Reading a nanobody's grip on a DUF669 domain-containing protein

The most distinctive feature of this site is an arginine on a helix of the target, a long, positively charged side chain that a binder can cover with a flat ring, pair with an acid, or both. The target is a DUF669 domain-containing protein from Eubacteriales, and the sequence shown may be one domain of it. The binder is a nanobody, a single antibody domain that makes contact mainly through three loops, CDR1, CDR2 and CDR3. Structures and binding outcomes alike are computed by a model that judges predicted interfaces; nothing here is measured.

Target sequence: MDNMKEMRNKVQDGKYDLTLEVAESAYFNTYDDVDTKSGEDLVRNYLRSNSDDACFNDIKINYNKNRHTVRVTAELNYSGNEHKDYSNRGRLM
Starting nanobody: QVQLVESGGGLVQAGGSLRLSCAASGSISRFFEVGWYRQAPGKQRELVAAIDIFGKLKYADSVKGRFTLSRDNAKNTVYLQMNSLKPEDTAVYYCNVWGRDEYWGQGTQVTVSS

The two are predicted to dock like this:
């Protein structure tokens, strides 16, 4: 919660712009660099953790030292999936 | 490579408590998620409790309010406090970390008698 904010903006049916804004302490505890490879890994693991079957592309990542955050953005695509909407994909909790 | 070693399992009467520990040979902060799974004979392995790099906790519905997961990154150790144990909690409990790579411990047996 304090360590990460998630935002999804619907572009069209089956396509969303994903933004993950991550506290620098949480990010750098796990990743050494702010680069596309790390951003891709983060998005992939985040989607897996939420049982989200989107394909993703167009990873962008930057570090804002003034905000103490690392921001990762990706385009999410559900075309070719049976699910056409992202929804609350609650896990055991 | 990371090795995970579970401890703290055993035989306990219903209503009792156990604390499981999972010691990692390397940094657990490098993994997206760390937690505990269990497998009873003849059943599929199921998630018990997990915590991710953001600090978000997950618990199986069957253990909510009875089990508490905690983590000590400095010691590379994850704990599972299990209270109010029931016979249905009998299983082998496995420590797990995952992200780019995934590792499992060898498991520790928990047996809860009536």

Residues are numbered sequentially along each chain shown, not by an antibody scheme. The arginine is the target's R48. In the starting design, the binder's W98 in CDR3 packs on it and on its helix neighbours N45 and S49, while the binder's E102 forms a salt bridge with it. Beside this helix lies a greasy patch, the target's M4, V22, L42 and Y46, which takes the binder's F54 from CDR2. At the far edge is a loop with N29, T30 and D32, met by the binder's S29 and R30 from CDR1. Each mutant below is made from the running best and compared with it.

The first mutant carries F32Y, K58V and R100Y. In the starting design, F32 in CDR1 packs on the target's N45, Y46 and S49, K58 in CDR2 hydrogen-bonds to S49, and R100 in CDR3 forms a salt bridge with D41. Summary for F32Y, K58V and R100Y: a large predicted setback, so the starting design remains the running best. The model finds no pose it can trust, which leaves no new contacts to read. One likely factor is that neither valine nor tyrosine carries the positive charge it replaces, but the three changes cannot be separated.

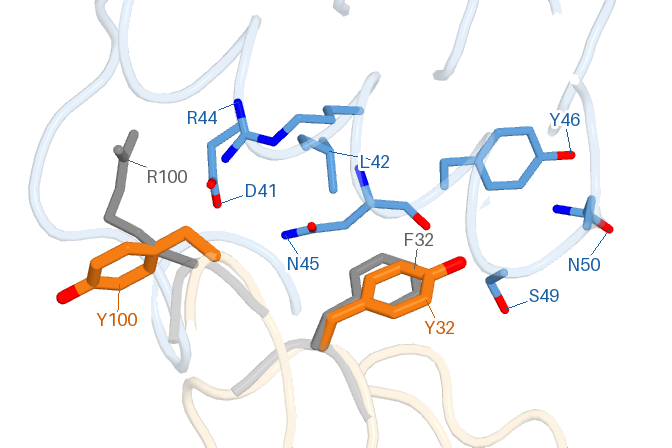
F32Y and R100Y, with the variant laid onto the earlier design's pose: the old binder side chains are gray, the new ones orange, and target residues including D41, N45, Y46 and S49 blue. Throughout, dashed lines are the polar contacts of just the one model drawn; the description keeps to bonds found in a majority of the models.

The next mutant has a single change, G55D, in CDR2. The glycine has no steady contact with the target. According to the prediction, the G55D mutant binds the target no differently from the running best, and it is not carried forward. The new aspartate does hydrogen-bond to the target's N3. Perhaps one polar contact at the edge adds too little to register by itself.

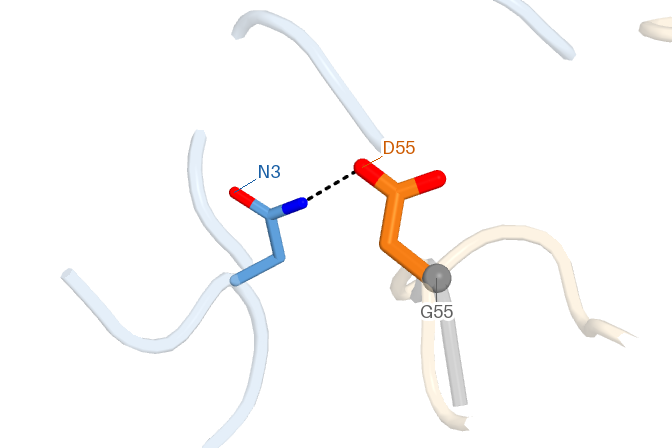
G55D, drawn with the target's N3.

Now come E33I and I53L together. E33 in CDR1 hydrogen-bonds to the target's S49, and I53 in CDR2 packs on T30. Basically, this pair pushes predicted binding sharply downward, and the running best stays as it was. Again no reliable pose emerges. Isoleucine cannot hydrogen-bond through its side chain as glutamate does, which may contribute, though I53L could matter as well.

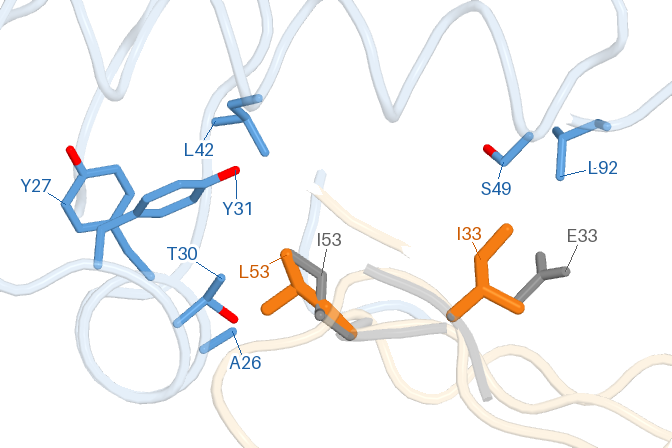
E33I and I53L, drawn with target residues including T30, L42 and S49.

Y59S replaces a large aromatic residue in CDR2 with a small polar one. Y59 has no steady contact with the target. For the binder carrying Y59S, the modelled association with the target is favored over the running best, so this mutant becomes the new running best. The serine makes no steady contact either, and E33 loses its hydrogen bond to S49, keeping only a slight touch. The contacts do not explain the gain.

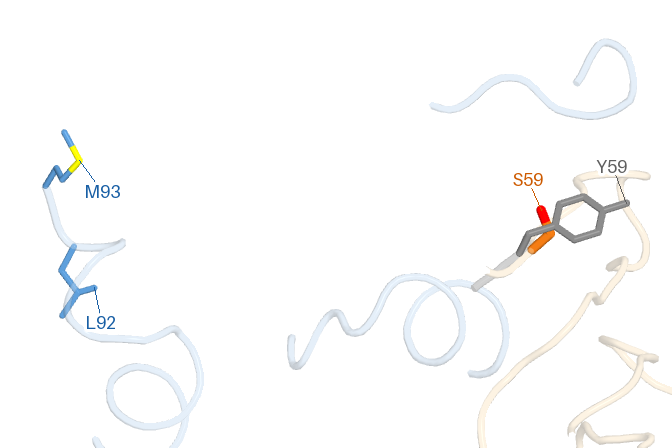
Y59S, drawn with the target's L92 and M93.

On that design, the next mutant combines F32L, E33D and R100P. F32 packs on the target's N45, Y46 and S49, E33 lightly touches S49, and R100 pairs with D41. With these three changes, this binder is expected to grip the target far worse, and it is set aside. No dependable pose comes back. Proline cannot supply the charge that arginine offers D41, which is a plausible part of the loss but not an isolated one.

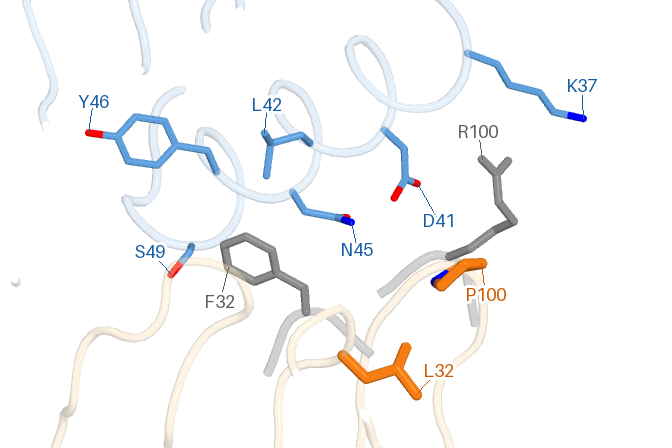
F32L and R100P, with the variant laid onto the earlier design's pose, drawn with target residues including D41, N45, Y46 and S49.

E102D shortens an acid in CDR3 by one carbon and keeps its charge. In the running best, E102 makes only slight contact with the target's R48. It is predicted binding to the target that is assessed for the E102D mutant, and the mutant is modelled as binding less strongly than the running best, which therefore stands. Yet D102 forms a salt bridge with R48. That looks like a better contact on paper, so the contacts do not account for the result.

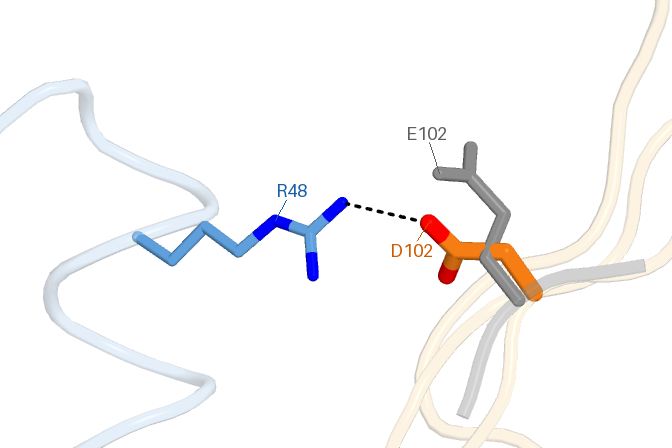
E102D, drawn with the target's R48.

W98L acts on the tryptophan that packs on the target's N45, R48 and S49. Summary for W98L: a predicted setback, and the running best is unchanged. The pose shifts. L98 packs on R48, S49 and R89 but leaves N45, and S29 loses its hydrogen bonds to the backbone of N29 and to T30. F32 trades S49 for L42, E33 regains its hydrogen bond to S49, and F54 adds packing on N3. Leucine is smaller and has no aromatic ring, so it probably covers this surface less well.

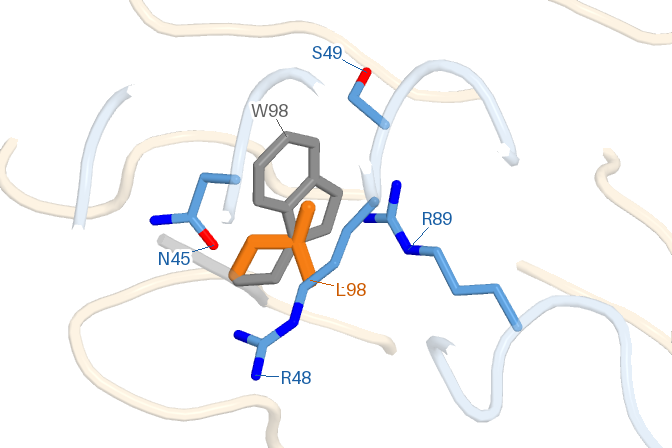
W98L, with the old binder laid onto the new pose, drawn with the target's N45, R48, S49 and R89.

Another mutant joins W98F with E33Q and D52N. W98 has the packing just described, E33 lightly touches S49, and D52 in CDR2 has no steady contact. According to the prediction, this triple mutant binds the target worse than the running best, and it is not kept. F98 still packs on N45, R48 and S49, Q33 hydrogen-bonds to S49, and N52 grazes S49. What disappears is S29's hydrogen bonding to N29 and T30. That loss may be part of the cost, but no single change can be blamed.

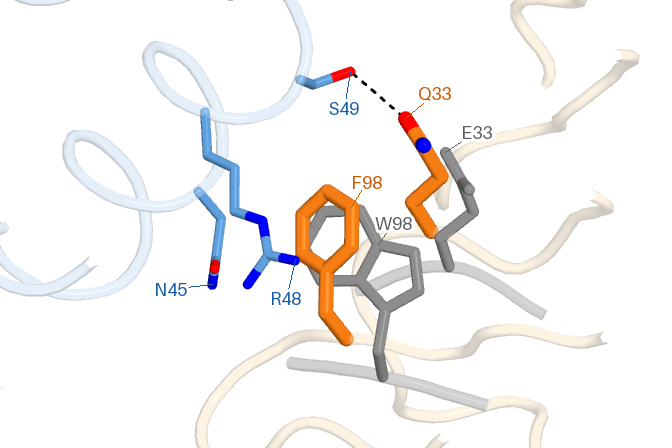
W98F and E33Q, drawn with the target's N45, R48 and S49.

The next mutant carries R30N, S59Y and E102D, with S59Y restoring the original tyrosine. R30 hydrogen-bonds to the backbone of the target's T30 and forms a salt bridge with D32, S59 has no steady contact, and E102 lightly touches R48. Basically, the combination pushes predicted binding far downward, and it goes no further. The model offers no confident placement. Asparagine has no charge to pair with D32, a likely contributor among three changes.

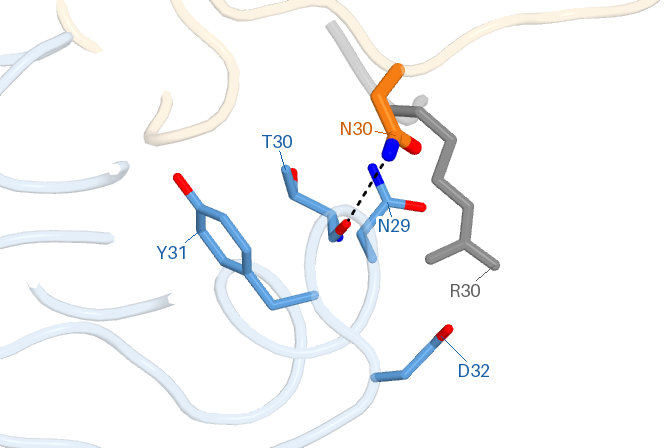
R30N, drawn with the target's N29, T30, Y31 and D32.

S29H now arrives with E102D. S29 packs on the target's N29, hydrogen-bonds to that residue's backbone, and uses its own backbone to hydrogen-bond to T30; E102 only touches R48. For the binder carrying both changes, the computed association with the target is favored over the running best, and it becomes the new one. H29 keeps every contact listed for S29, and D102 forms the salt bridge with R48. Since E102D alone was predicted to weaken binding, the histidine or its pairing with D102 may matter, perhaps through its larger ring, but S29H was not tested alone.

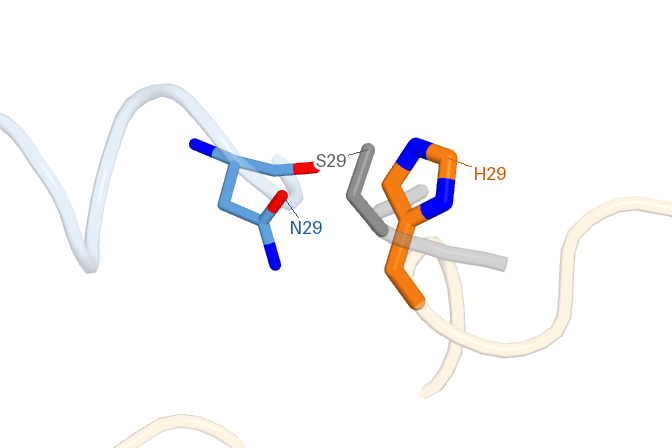
S29H, drawn with the target's N29.

F32I and R100Q are made on this new design. F32 packs on the target's N45, Y46 and S49, while R100 has slight contact with K37, D41 and N45. With the two changes, this binder is predicted to grip the target much worse, and the running best holds its place. No credible pose is found. Glutamine is polar but uncharged, so losing the attraction to D41 may again play a part, alongside whatever F32I does.

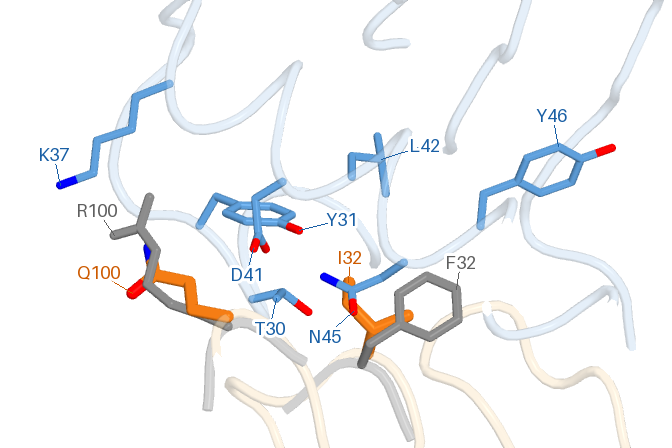
F32I and R100Q, drawn with target residues including K37, D41, N45 and Y46.

W98N tests the tryptophan position alone with a small polar side chain. W98 still packs on the target's N45, R48 and S49. It is modelled binding to the target that is assessed for W98N, and the mutant is predicted to bind far less strongly than the running best, so it is dropped. The model cannot settle on a pose. Asparagine has neither the size nor the aromatic ring of tryptophan, which is the likely reason.

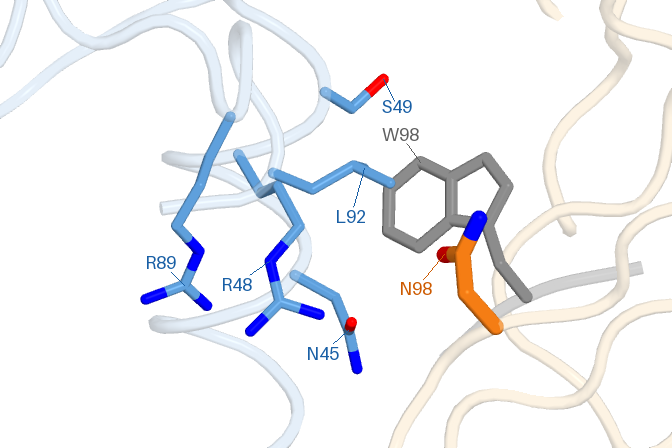
W98N, drawn with target residues including N45, R48 and S49.

W98F, this time by itself, swaps one aromatic side chain for a smaller one against the same three target residues. Summary for W98F: a neutral change by prediction, and the tryptophan stays in the running best. F98 packs on N45, R48 and S49, just as W98 does. An aromatic ring may be enough to keep this surface covered.

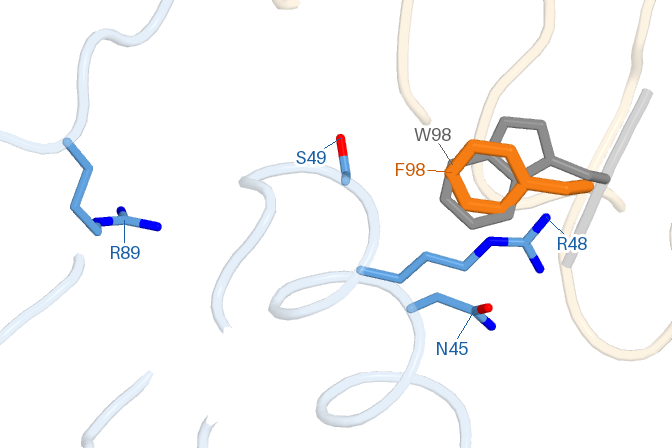
W98F, drawn with the target's N45, R48, S49 and R89.

E33S is also a single change. E33 makes only a light touch on the target's S49. According to the prediction, the E33S mutant binds the target far worse than the running best, and it is not adopted. S33 has no steady contact and the pose shifts: H29 loses its backbone hydrogen bond to T30 and F54 loses its own to N3, while K56 gains a hydrogen bond to N50. Serine is shorter and uncharged, which may matter, but so slight a contact does not fully explain so large a drop.

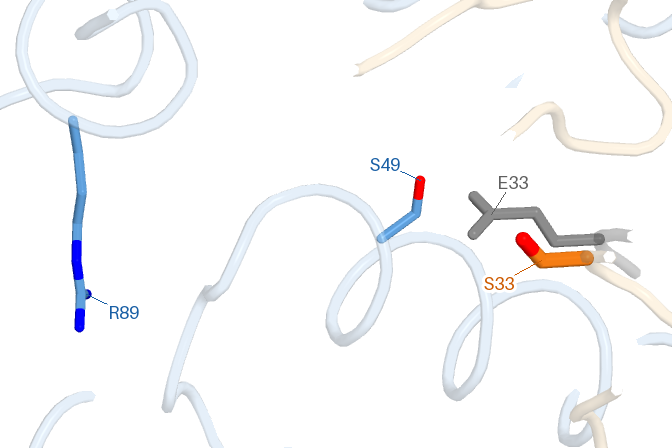
E33S, drawn with the target's S49 and R89.

The next mutant combines R30K, G55D and D101A. R30 hydrogen-bonds to the backbone of the target's T30 and pairs with D32, whereas G55 and D101 have no steady contacts. Basically, the trio pushes predicted binding upward, and it becomes the running best. The pose shifts. K30 keeps the salt bridge with D32 and packs on T30, D55 hydrogen-bonds to N3, and A101 touches nothing steadily. Lysine preserves the positive charge facing D32, which probably helps the swap to be tolerated, but the gain belongs to the three changes together.

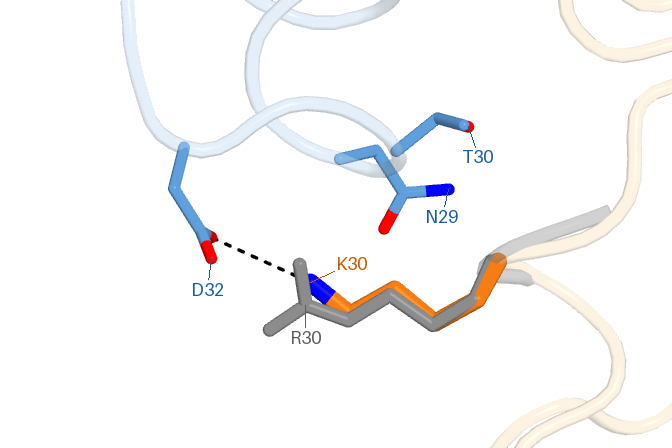
R30K, drawn with the target's N29, T30 and D32.

H29S, K58Q and W98L come next, with H29S restoring the original serine. H29 packs on the target's N29 and hydrogen-bonds to it and to T30, K58 lightly touches S49, and W98 packs on N45, R48 and S49. For the binder carrying these changes, the predicted association with the target is strongly disfavored relative to the running best, which remains in place. No pose can be trusted. Leucine's smaller, non-aromatic side chain is a reasonable suspect, though not the only one.

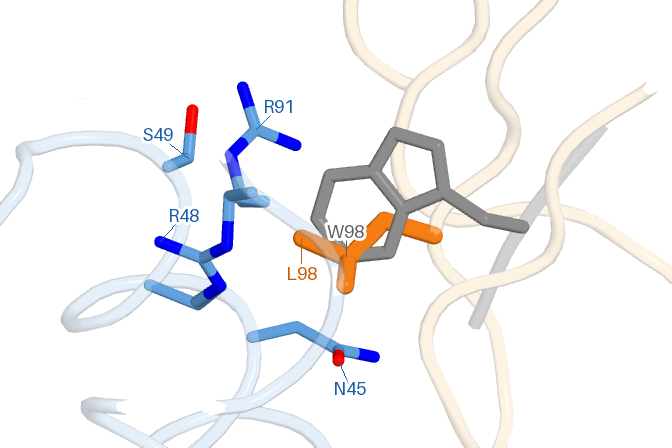
W98L, drawn with the target's N45, R48, S49 and R91.

The last mutant has F32L, I53Y and F54T. F32 packs on the target's N45, Y46 and S49, I53 packs on T30, and F54 packs on M4, V22 and L42 while its backbone hydrogen-bonds to N3. With these changes, this binder is expected to grip the target far worse, and it is not carried forward. The model gives no confident pose. Threonine is much smaller and more polar than phenylalanine, so it probably fills the greasy patch poorly, though the other two changes may share the blame.

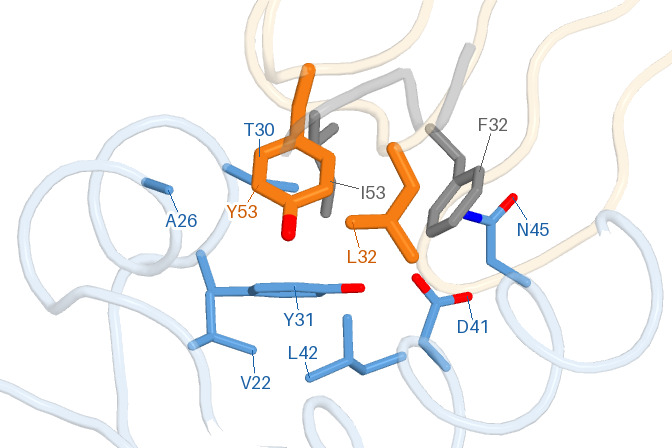
F32L and I53Y, drawn with target residues including V22, T30, L42 and N45.

The overall best is therefore the R30K, G55D, D101A mutant, which also holds S29H, Y59S and E102D from earlier steps. It is predicted to bind far better than the starting design, with a confidently modelled interface.

Final nanobody: QVQLVESGGGLVQAGGSLRLSCAASGSIHKFFEVGWYRQAPGKQRELVAAIDIFDKLKSADSVKGRFTLSRDNAKNTVYLQMNSLKPEDTAVYYCNVWGRADYWGQGTQVTVSS

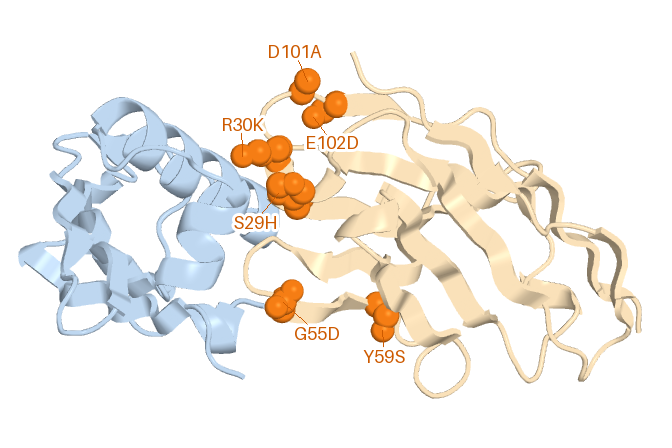
The whole final complex, with the target in pale blue, the binder in pale orange, and the side chains that differ from the start as orange spheres.

What does this target want from a binder? At position 98, the predictions favor an aromatic side chain over the target's N45, R48 and S49. Phenylalanine alone matches tryptophan, while leucine and asparagine alone both lose. At position 102, an acid suits R48, but aspartate helps only in company with S29H, so the salt bridge is no guarantee of a gain. At position 30, a positive charge opposite D32 is the safer choice; lysine appears in a winning combination and asparagine in a losing one.

The evidence is less direct elsewhere. Phenylalanine at 32 and 54 fits the greasy surface around L42, and every mutant that replaces either one fares far worse, but always with other changes present. The same caution covers isoleucine at 53 against T30, and arginine at 100 near D41. Histidine at 29 and aspartate at 55 sit well beside N29 and N3 in the final design, though neither is shown to produce a gain alone. Glutamate at 33 is best left in place: serine alone costs a great deal, despite the slight contact it replaces. Serine at 59 is favored for reasons the contacts do not reveal. Above all, the predictions advise against giving up the ring at 98, the charge at 30, or several contact residues at once.